# Substitutions in a minibinder against a bacterial HIT domain-containing protein

Target, a bacterial HIT domain-containing protein: MKRVRAGGGTSLSPRATGGQGTRERRLWAPWRMSYIRGPKTPGCIFCFDRKEDDERLVLRRERRAFVMLNKYPYTGGHVMVVPARHVSRPQDLSPADFAALGDLLCRTVAALERALAPHGLNVGMNLGRVAGAGVEDHIHFHVVPRWNGDHNFMPVLGGARVINEYLEDTARHLRPFFDW

Starting binder: GSGSESSEEMKEYIVEKVREILKKAKEDPSKVDKKEVKRLIKLMKKHNLYSGLAFFKIYLKGALKKQ

Backbone model:
């Protein structure tokens, strides 16, 4: 189904639904799954009124950037660090905006280390649908905590569905670590 | 439990107990046996199930705060 690519159709990345004309793509991109569902609605999922912050699981909002928990996590502590400005490429941020984004990113990594004691973290940005971006028009960093052997255990906890059931509990646990 | 099953079978046992406890905690917190929880935590540490342990504690705490 080629037109399904909005759910990942053009992408030949692993786990990209829709674009998986063949299911054998093997690039690991666990955060990609969460964005395939979102883009059918017009408007930007990162451009919302701060009154929606609690509903959107925002953990920390600052003038130039904010941190929010991913509502469609591959792992339980997957967060996003998002510039307040709506730009599709990192080079389109002003130096001041990018500096603020980077500072918040560093503080986010430290907060997750204290809150979850992960053995490591993946930190990165997907640019373009082929690279696994579910939202192409508003850049964001993914920060994904990792533990030794976690690919064997988290899916067994029931995977994304169980994580979704406890998503607000996760946000409640994390928020105090973002109160600096 | 007694069993000298393989490491994979022990991990499966642990996961099943985690799911049972979380379900009890959501449905009726009074049915959650704290000694069983402590034993399960020790078992998860022994078998290096670190991500599961981290989120089990978070999920259990959240579920038990319900009235």
């Amino acid at each position: 189904m080629k037109r399904v690519r909005a759910g990942g159709g053009t992408s030949l990345s692993p786990r990209a639904t829709g674009g998986q004309g063949t299911r054998e793509r093997r690039l690991w991109a666990p955060w990609r799954m969460s964005y395939i569902r979102g883009p059918k609605t017009p408007g930007c999922i990162f451009c919302f009124d701060r009154k929606e912050d609690d509903e959107r699981l925002v953990l920390r909002r600052e003038r130039r950037a904010f941190v929010m928990l991913n509502k469609y996590p591959y792992t339980g502590g997957h967060v996003m660090v998002v510039p307040a400005r709506h730009v599709s490429r990192p080079q389109d941020l002003s130096p001041a905006d990018f500096a603020a984004l980077g500072d918040l990113l560093c503080r986010t990594v430290a907060a997750l280390e204290r809150a979850l004691a992960p053995h490591g973290l993946n930190v990165g940005m997907n640019l373009g649908r082929v690279a696994g971006a579910g939202v192409e028009d508003h850049i964001h960093f993914h920060v994904v905590p990792r533990w030794n052997g976690d690919h064997n255990f988290m899916p067994v906890l029931g995977g994304a569905r169980v994580i979704n059931e406890y998503l607000e509990d996760t946000a409640r646990h994390l928020r105090p670590f973002f109160d600096w | 439990g007694s069993g000298s099953e393989s490491s994979e079978e022990m991990k499966e046992y642990i996961v099943e107990k985690v799911r049972e406890i979380l379900k009890k905690a959501k449905e009726d917190p009074s049915k959650v046996d704290k000694k069983e929880v402590k034993r399960l935590i020790k078992l998860m540490k022994k078998h290096n199930l670190y991500s599961g342990l981290a989120f089990f504690k978070i999920y259990l705490k959240g579920a038990l705060k319900k009235q």

All structures and binding effects described here are computed predictions, not measurements.

## Valine 15 to leucine, lysine 66 to arginine

Problem: How do these substitutions in helices 1 and 3 compare with the starting binder, our first reference?

Solution: The candidate is predicted to bind better and becomes the reference. Leu15 keeps valine's contacts with target Phe153 and Val156 and also reaches His151. Lys66 had no stable partner, whereas Arg66 forms salt bridges with target Glu165 and Asp169, despite lying near the positive Arg172. Either substitution could contribute.

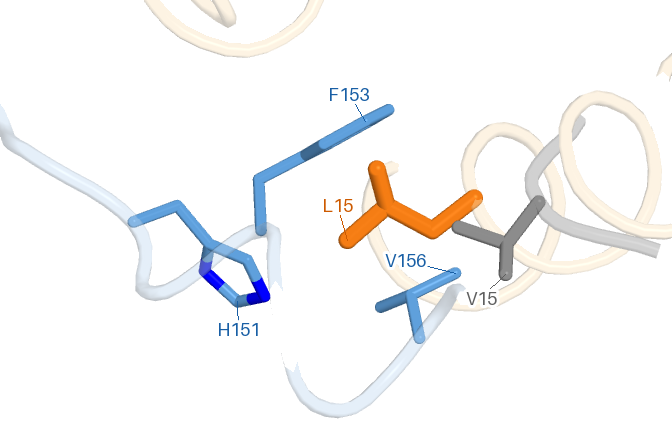
Valine 15 to leucine beside target His151, Phe153 and Val156, with the old side chain gray, the new orange and the target blue. Here and below, any dashes link polar atoms that lie close in one sampled model; the text goes by what most predictions agree on, which may be fewer bonds.

## Proline 29 to alanine, glycine 52 to alanine

Problem: What do alanines in a loop and in helix 3 do?

Solution: The modelled interface improves, and both are carried forward. Position 29 has no lasting target contact either way. Gly52 only grazed target Phe153, while Ala52 rests its methyl group against it. Alanine also favors helices, making Ala52 the likelier, though untested, source of the gain.

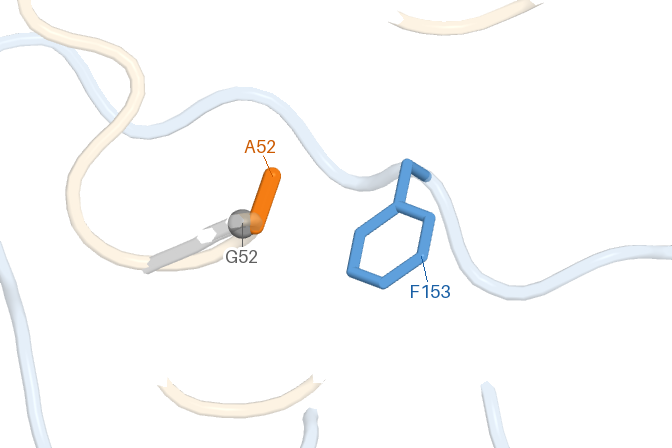
Glycine 52 to alanine near target Phe153, with the old binder overlaid on the new pose.

## Glutamate 12 to leucine, tyrosine 59 to serine

Problem: What follows from a nonpolar residue in helix 1 and a smaller one in helix 3?

Solution: This candidate is predicted to bind far worse. Leu12 finds target Val156, where glutamate had no partner. But Tyr59 lay against target Phe153 and Tyr166, and serine merely brushes Tyr166 and Asp169. Losing that aromatic packing probably outweighs the new contact.

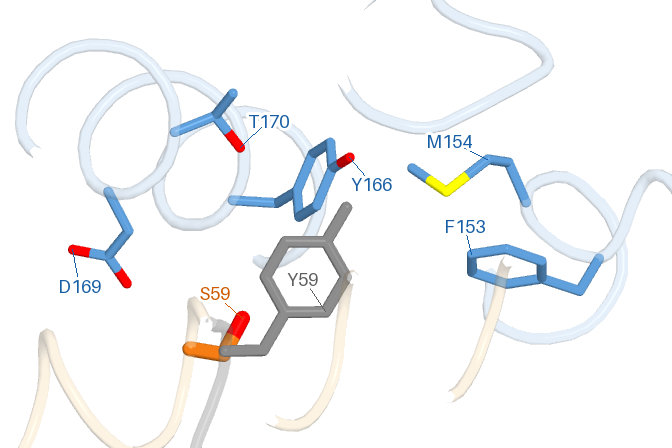
Tyrosine 59 to serine near target Phe153, Tyr166 and Asp169.

## Leucine 15 to methionine, phenylalanine 56 to leucine

Problem: How do these nonpolar exchanges in helices 1 and 3 fare?

Solution: The modelled interface deteriorates sharply. Met15 keeps target Phe153 but loses His151, Leu56 gives up phenylalanine's faint contact with Phe153, and the pose shifts. Flexible methionine may fit less snugly than leucine, although the pair cannot be separated.

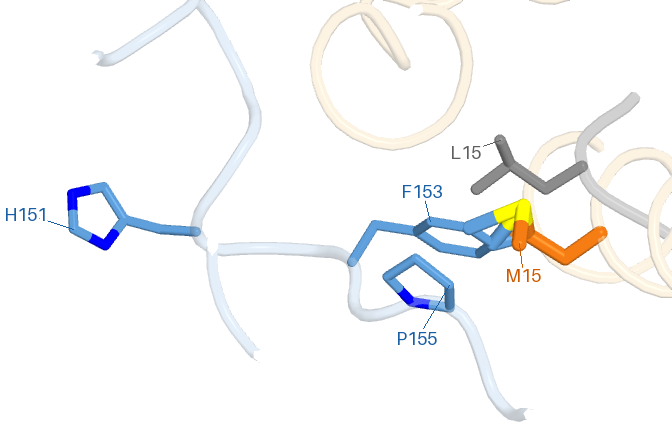
Leucine 15 to methionine near target His151, Phe153 and Pro155.

## Glutamate 12 to serine, serine 51 to aspartate

Problem: What happens when helix 1 loses an acid and helix 3 gains one?

Solution: The pair is predicted to diminish binding. Position 12 stays out of contact. Asp51 retains serine's contact with target Trp147, adds Asp150 and Phe153, and hydrogen-bonds to the His151 backbone. Placing a negative charge among aromatic rings and beside another acid may cost more than those contacts repay.

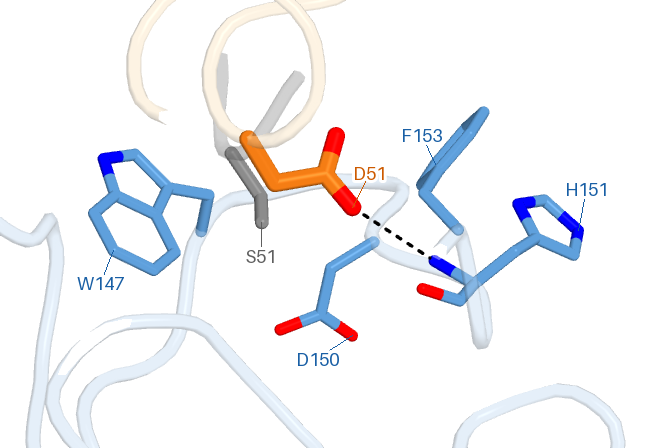
Serine 51 to aspartate among target Trp147, Asp150, His151 and Phe153.

## Glutamate 9 to glutamine, leucine 49 to aspartate

Problem: What comes of moving a negative charge from helix 1 to the loop before helix 3?

Solution: The candidate falls far behind in the prediction, and its placement is too uncertain to read contacts. In the reference, Glu9 has no stable partner, while Leu49 leans on target His151. Replacing that nonpolar contact with a charge is the likelier cause.

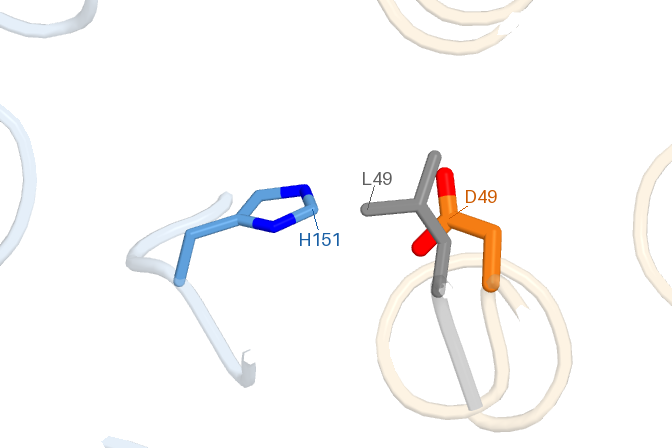
Leucine 49 to aspartate, with target His151.

## Tyrosine 59 to glutamine, alanine 63 to leucine

Problem: How does helix 3 respond to these two substitutions?

Solution: They are predicted to be strongly deleterious, leaving no reliable pose. Glutamine removes the ring that met target Phe153 and Tyr166, and leucine adds bulk where alanine just grazed target Asp169. Either could be responsible.

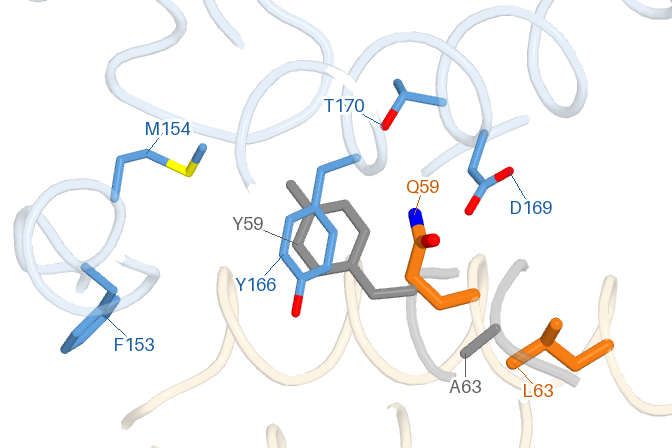
Tyrosine 59 to glutamine and alanine 63 to leucine, with target Phe153, Tyr166 and Asp169.

## Valine 18 to threonine, arginine 66 to glutamine

Problem: What do neutral, polar residues do at these sites in helices 1 and 3?

Solution: The candidate is predicted to bind worse. Thr18 still meets target Phe153, though with a more polar surface than valine. Gln66 loses the salt bridges to target Glu165 and Asp169, which suggests that charge pairing matters here.

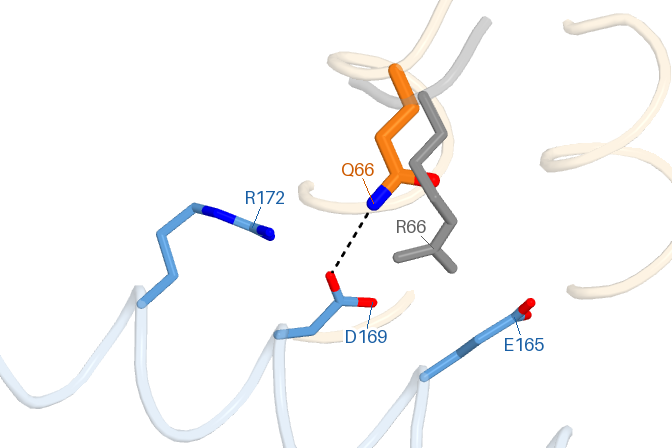
Arginine 66 to glutamine near target Glu165, Asp169 and Arg172.

## Alanine 54 to valine

Problem: What does a larger nonpolar side chain do here in helix 3?

Solution: Valine is predicted to boost binding and joins the reference. Ala54 hardly reached target Trp147, whereas Val54 sits against it. The substitution stands alone, so the gain is its own, probably from covering more of the tryptophan ring.

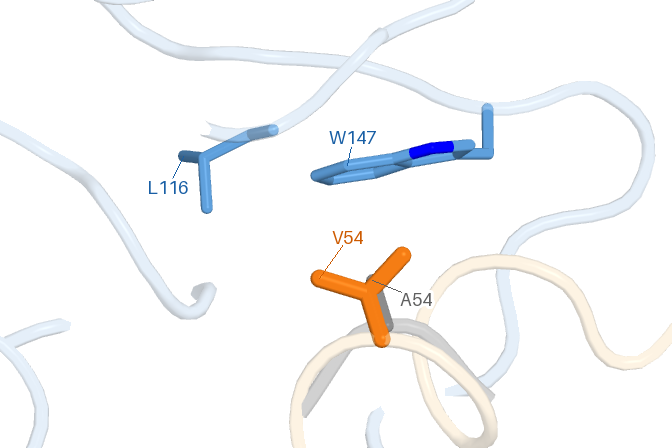
Alanine 54 to valine near target Leu116 and Trp147.

## Lysine 11 to serine, tyrosine 50 to tryptophan

Problem: What results from a shorter residue in helix 1 and a larger ring in helix 3?

Solution: The pair is predicted to be neutral, and the reference stays. Ser11 touches target His151 as lysine did. Trp50 keeps tyrosine's contacts with target His119 and Trp147 but loses Asn148, suggesting that either large ring can serve.

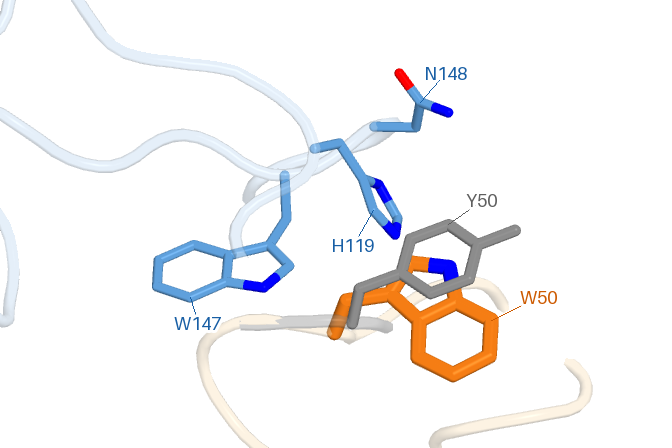
Tyrosine 50 to tryptophan near target His119, Trp147 and Asn148.

## Lysine 26 to histidine

Problem: How does histidine compare at this site in helix 1?

Solution: It comes out about level in the prediction and is not kept. His26 preserves the contact with target Val162 and replaces the salt bridge to Glu165 with a hydrogen bond, apparently an adequate substitute. Binder Glu8 loses its hydrogen bond to target His151, so that bond seems dispensable.

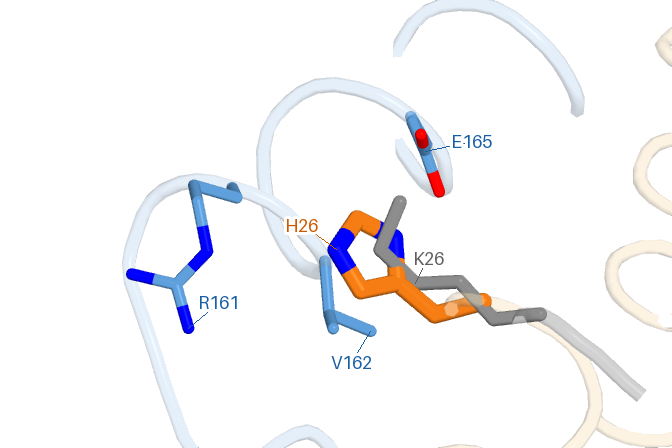
Lysine 26 to histidine near target Val162 and Glu165.

## Tyrosine 50 to histidine, tyrosine 59 to proline

Problem: What happens when both of these helix 3 tyrosines change?

Solution: The modelled interface deteriorates badly, and no pose can be trusted. Histidine offers a smaller ring where Tyr50 met target His119, Trp147 and Asn148. Proline removes the ring that touched target Phe153, Pro155 and Tyr166, and probably disrupts the helix too.

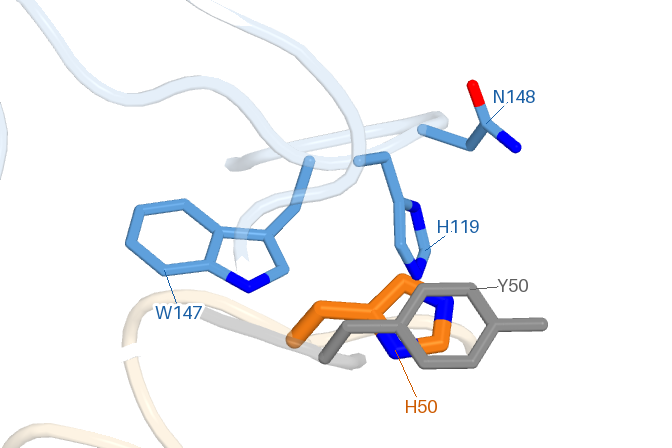
Tyrosine 50 to histidine, with target His119, Trp147 and Asn148.

## Tyrosine 59 to arginine, arginine 66 to lysine

Problem: How does this arrangement of positive charges on helix 3 fare?

Solution: It is predicted to bind much worse. The pose shifts, and Arg59 keeps target Tyr166 and pairs with Asp169 but loses Phe153 and Pro155. Lys66 forms neither of arginine's salt bridges yet remains near target Arg172. The new charge pair apparently cannot cover these losses.

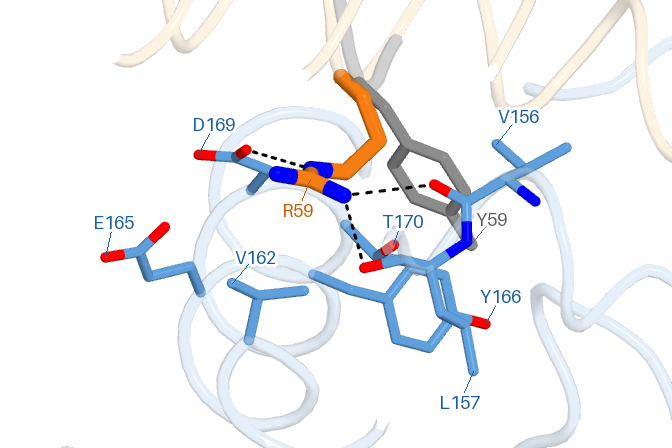
Tyrosine 59 to arginine near target Glu165, Tyr166 and Asp169.

## Phenylalanine 55 to tryptophan

Problem: What does a bigger ring do at this position in helix 3?

Solution: Tryptophan comes out behind in the prediction. It keeps phenylalanine's contacts with target Gly76, Gly77, Leu116, Trp147 and Phe153, and adds Thr170. The contacts do not explain the loss, though the pocket may be too tight for it.

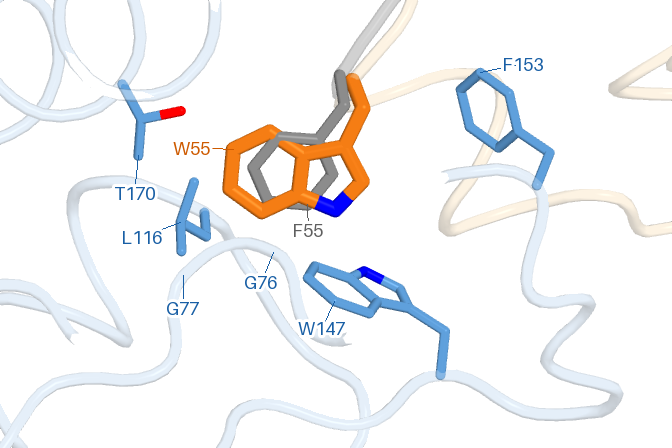
Phenylalanine 55 to tryptophan among target Gly76, Gly77, Leu116, Trp147, Phe153 and Thr170.

## Arginine 19 to valine, isoleucine 58 to glutamine

Problem: What follows when helix 1 becomes less polar and helix 3 more so?

Solution: The pair is predicted to diminish binding greatly. In a shifted pose, Val19 trades target Leu157 for Val156, Gly159 and Ala160. Gln58 keeps target Asp169 and hydrogen-bonds to Thr170, but loses isoleucine's contact with His173. That bond may poorly replace nonpolar packing.

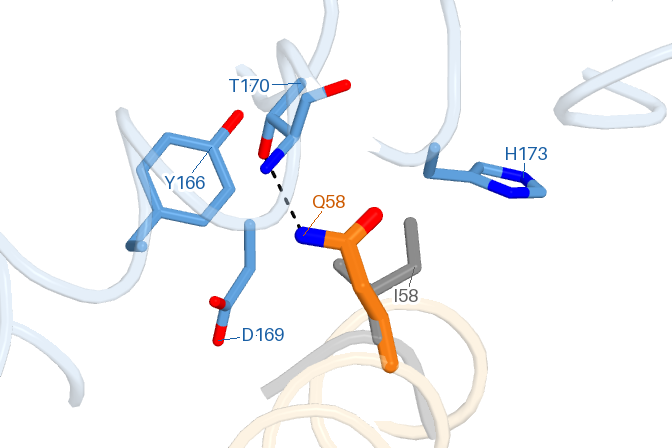
Isoleucine 58 to glutamine near target Asp169, Thr170 and His173, with the old binder overlaid on the new pose.

## Arginine 19 to glutamine, phenylalanine 56 to leucine

Problem: How do these substitutions in helices 1 and 3 combine?

Solution: Predicted binding is essentially unchanged, so neither is kept. Gln19 moves from target Leu157 to the partners Val19 found, and Leu56 skims target Phe153 as phenylalanine did. This tolerance points to Met15 and Gln58 as the likelier causes of those earlier losses.

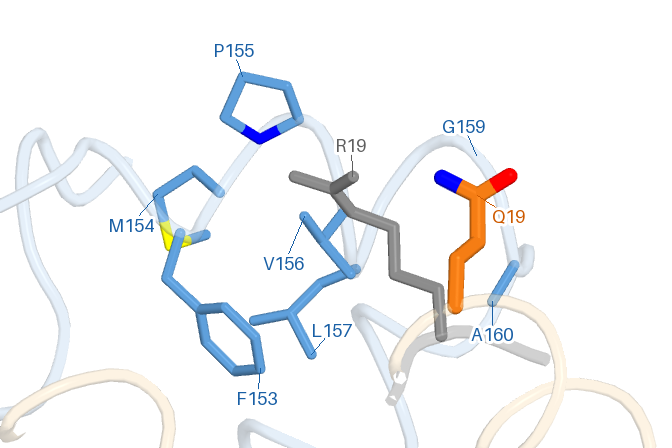
Arginine 19 to glutamine near target Val156, Leu157, Gly159 and Ala160.

## Leucine 49 to isoleucine

Problem: What does leucine's isomer do in the loop before helix 3?

Solution: It is predicted to be highly deleterious. Leucine rested on target His151, which isoleucine scarcely reaches. Branching next to the backbone may also strain the loop, so shape seems to matter as well as nonpolar character.

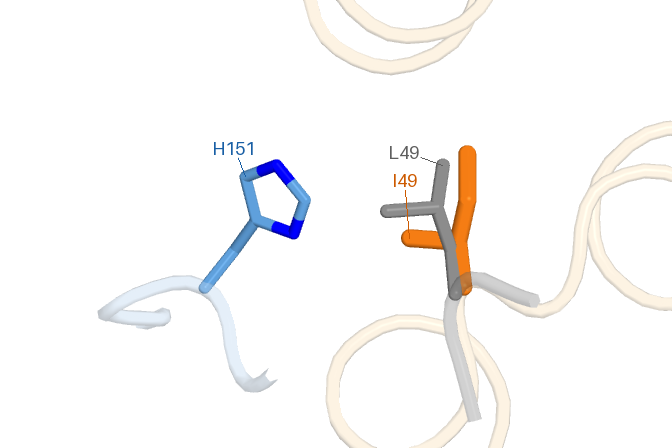
Leucine 49 to isoleucine beside target His151.

## Leucine 22 to isoleucine

Problem: What does the same exchange do in helix 1?

Solution: The modelled interface deteriorates. Leu22 sat against target Phe153 and Pro155, while Ile22 only brushes Phe153, Val156, Leu157 and Val162. Glancing contacts seem a poor replacement for a close fit.

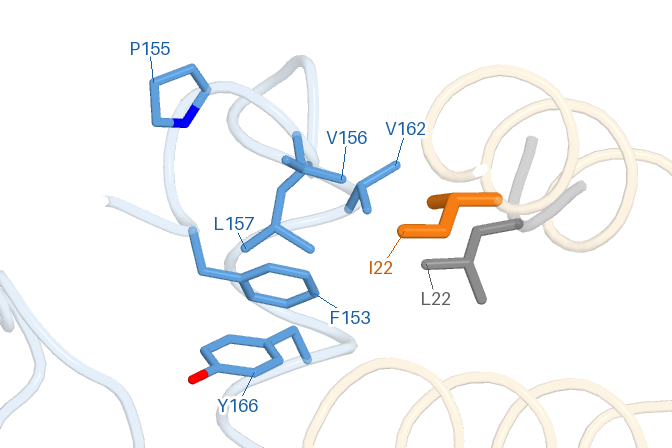
Leucine 22 to isoleucine near target Phe153, Pro155, Val156, Leu157 and Val162.

## What the predictions favor

The best design carries Leu15, Ala29, Ala52, Val54 and Arg66. It is predicted to bind far better than the starting binder, with a confidently modelled interface.

Final binder: GSGSESSEEMKEYILEKVREILKKAKEDASKVDKKEVKRLIKLMKKHNLYSALVFFKIYLKGALKRQ

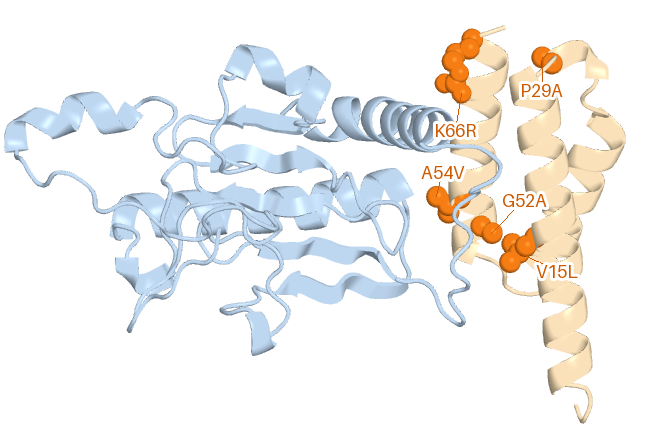
The final complex, with the target pale blue, the binder pale orange and side chains that differ from the start as orange spheres.

The predictions favor closely fitted nonpolar side chains around target Phe153 and Trp147. Binder Leu15, Val18, Leu22, Ala52 and Tyr59 surround Phe153, while Val54 and a large ring at position 50 cover Trp147. Binder Phe55 touches both, Leu49 rests on target His151, and Ile58 meets target His173. Arginine at position 66 suits target Glu165 and Asp169. Binder positions 11, 19, 26 and 56 appear more tolerant.

The clearest things to avoid are isoleucine at binder positions 22 and 49 and tryptophan at 55, each tested alone. Paired substitutions also argue against aspartate at 49 or 51, methionine at 15 and glutamine at 58. Every candidate that replaces Tyr59 falls far behind in the prediction, so its aromatic ring looks worth keeping.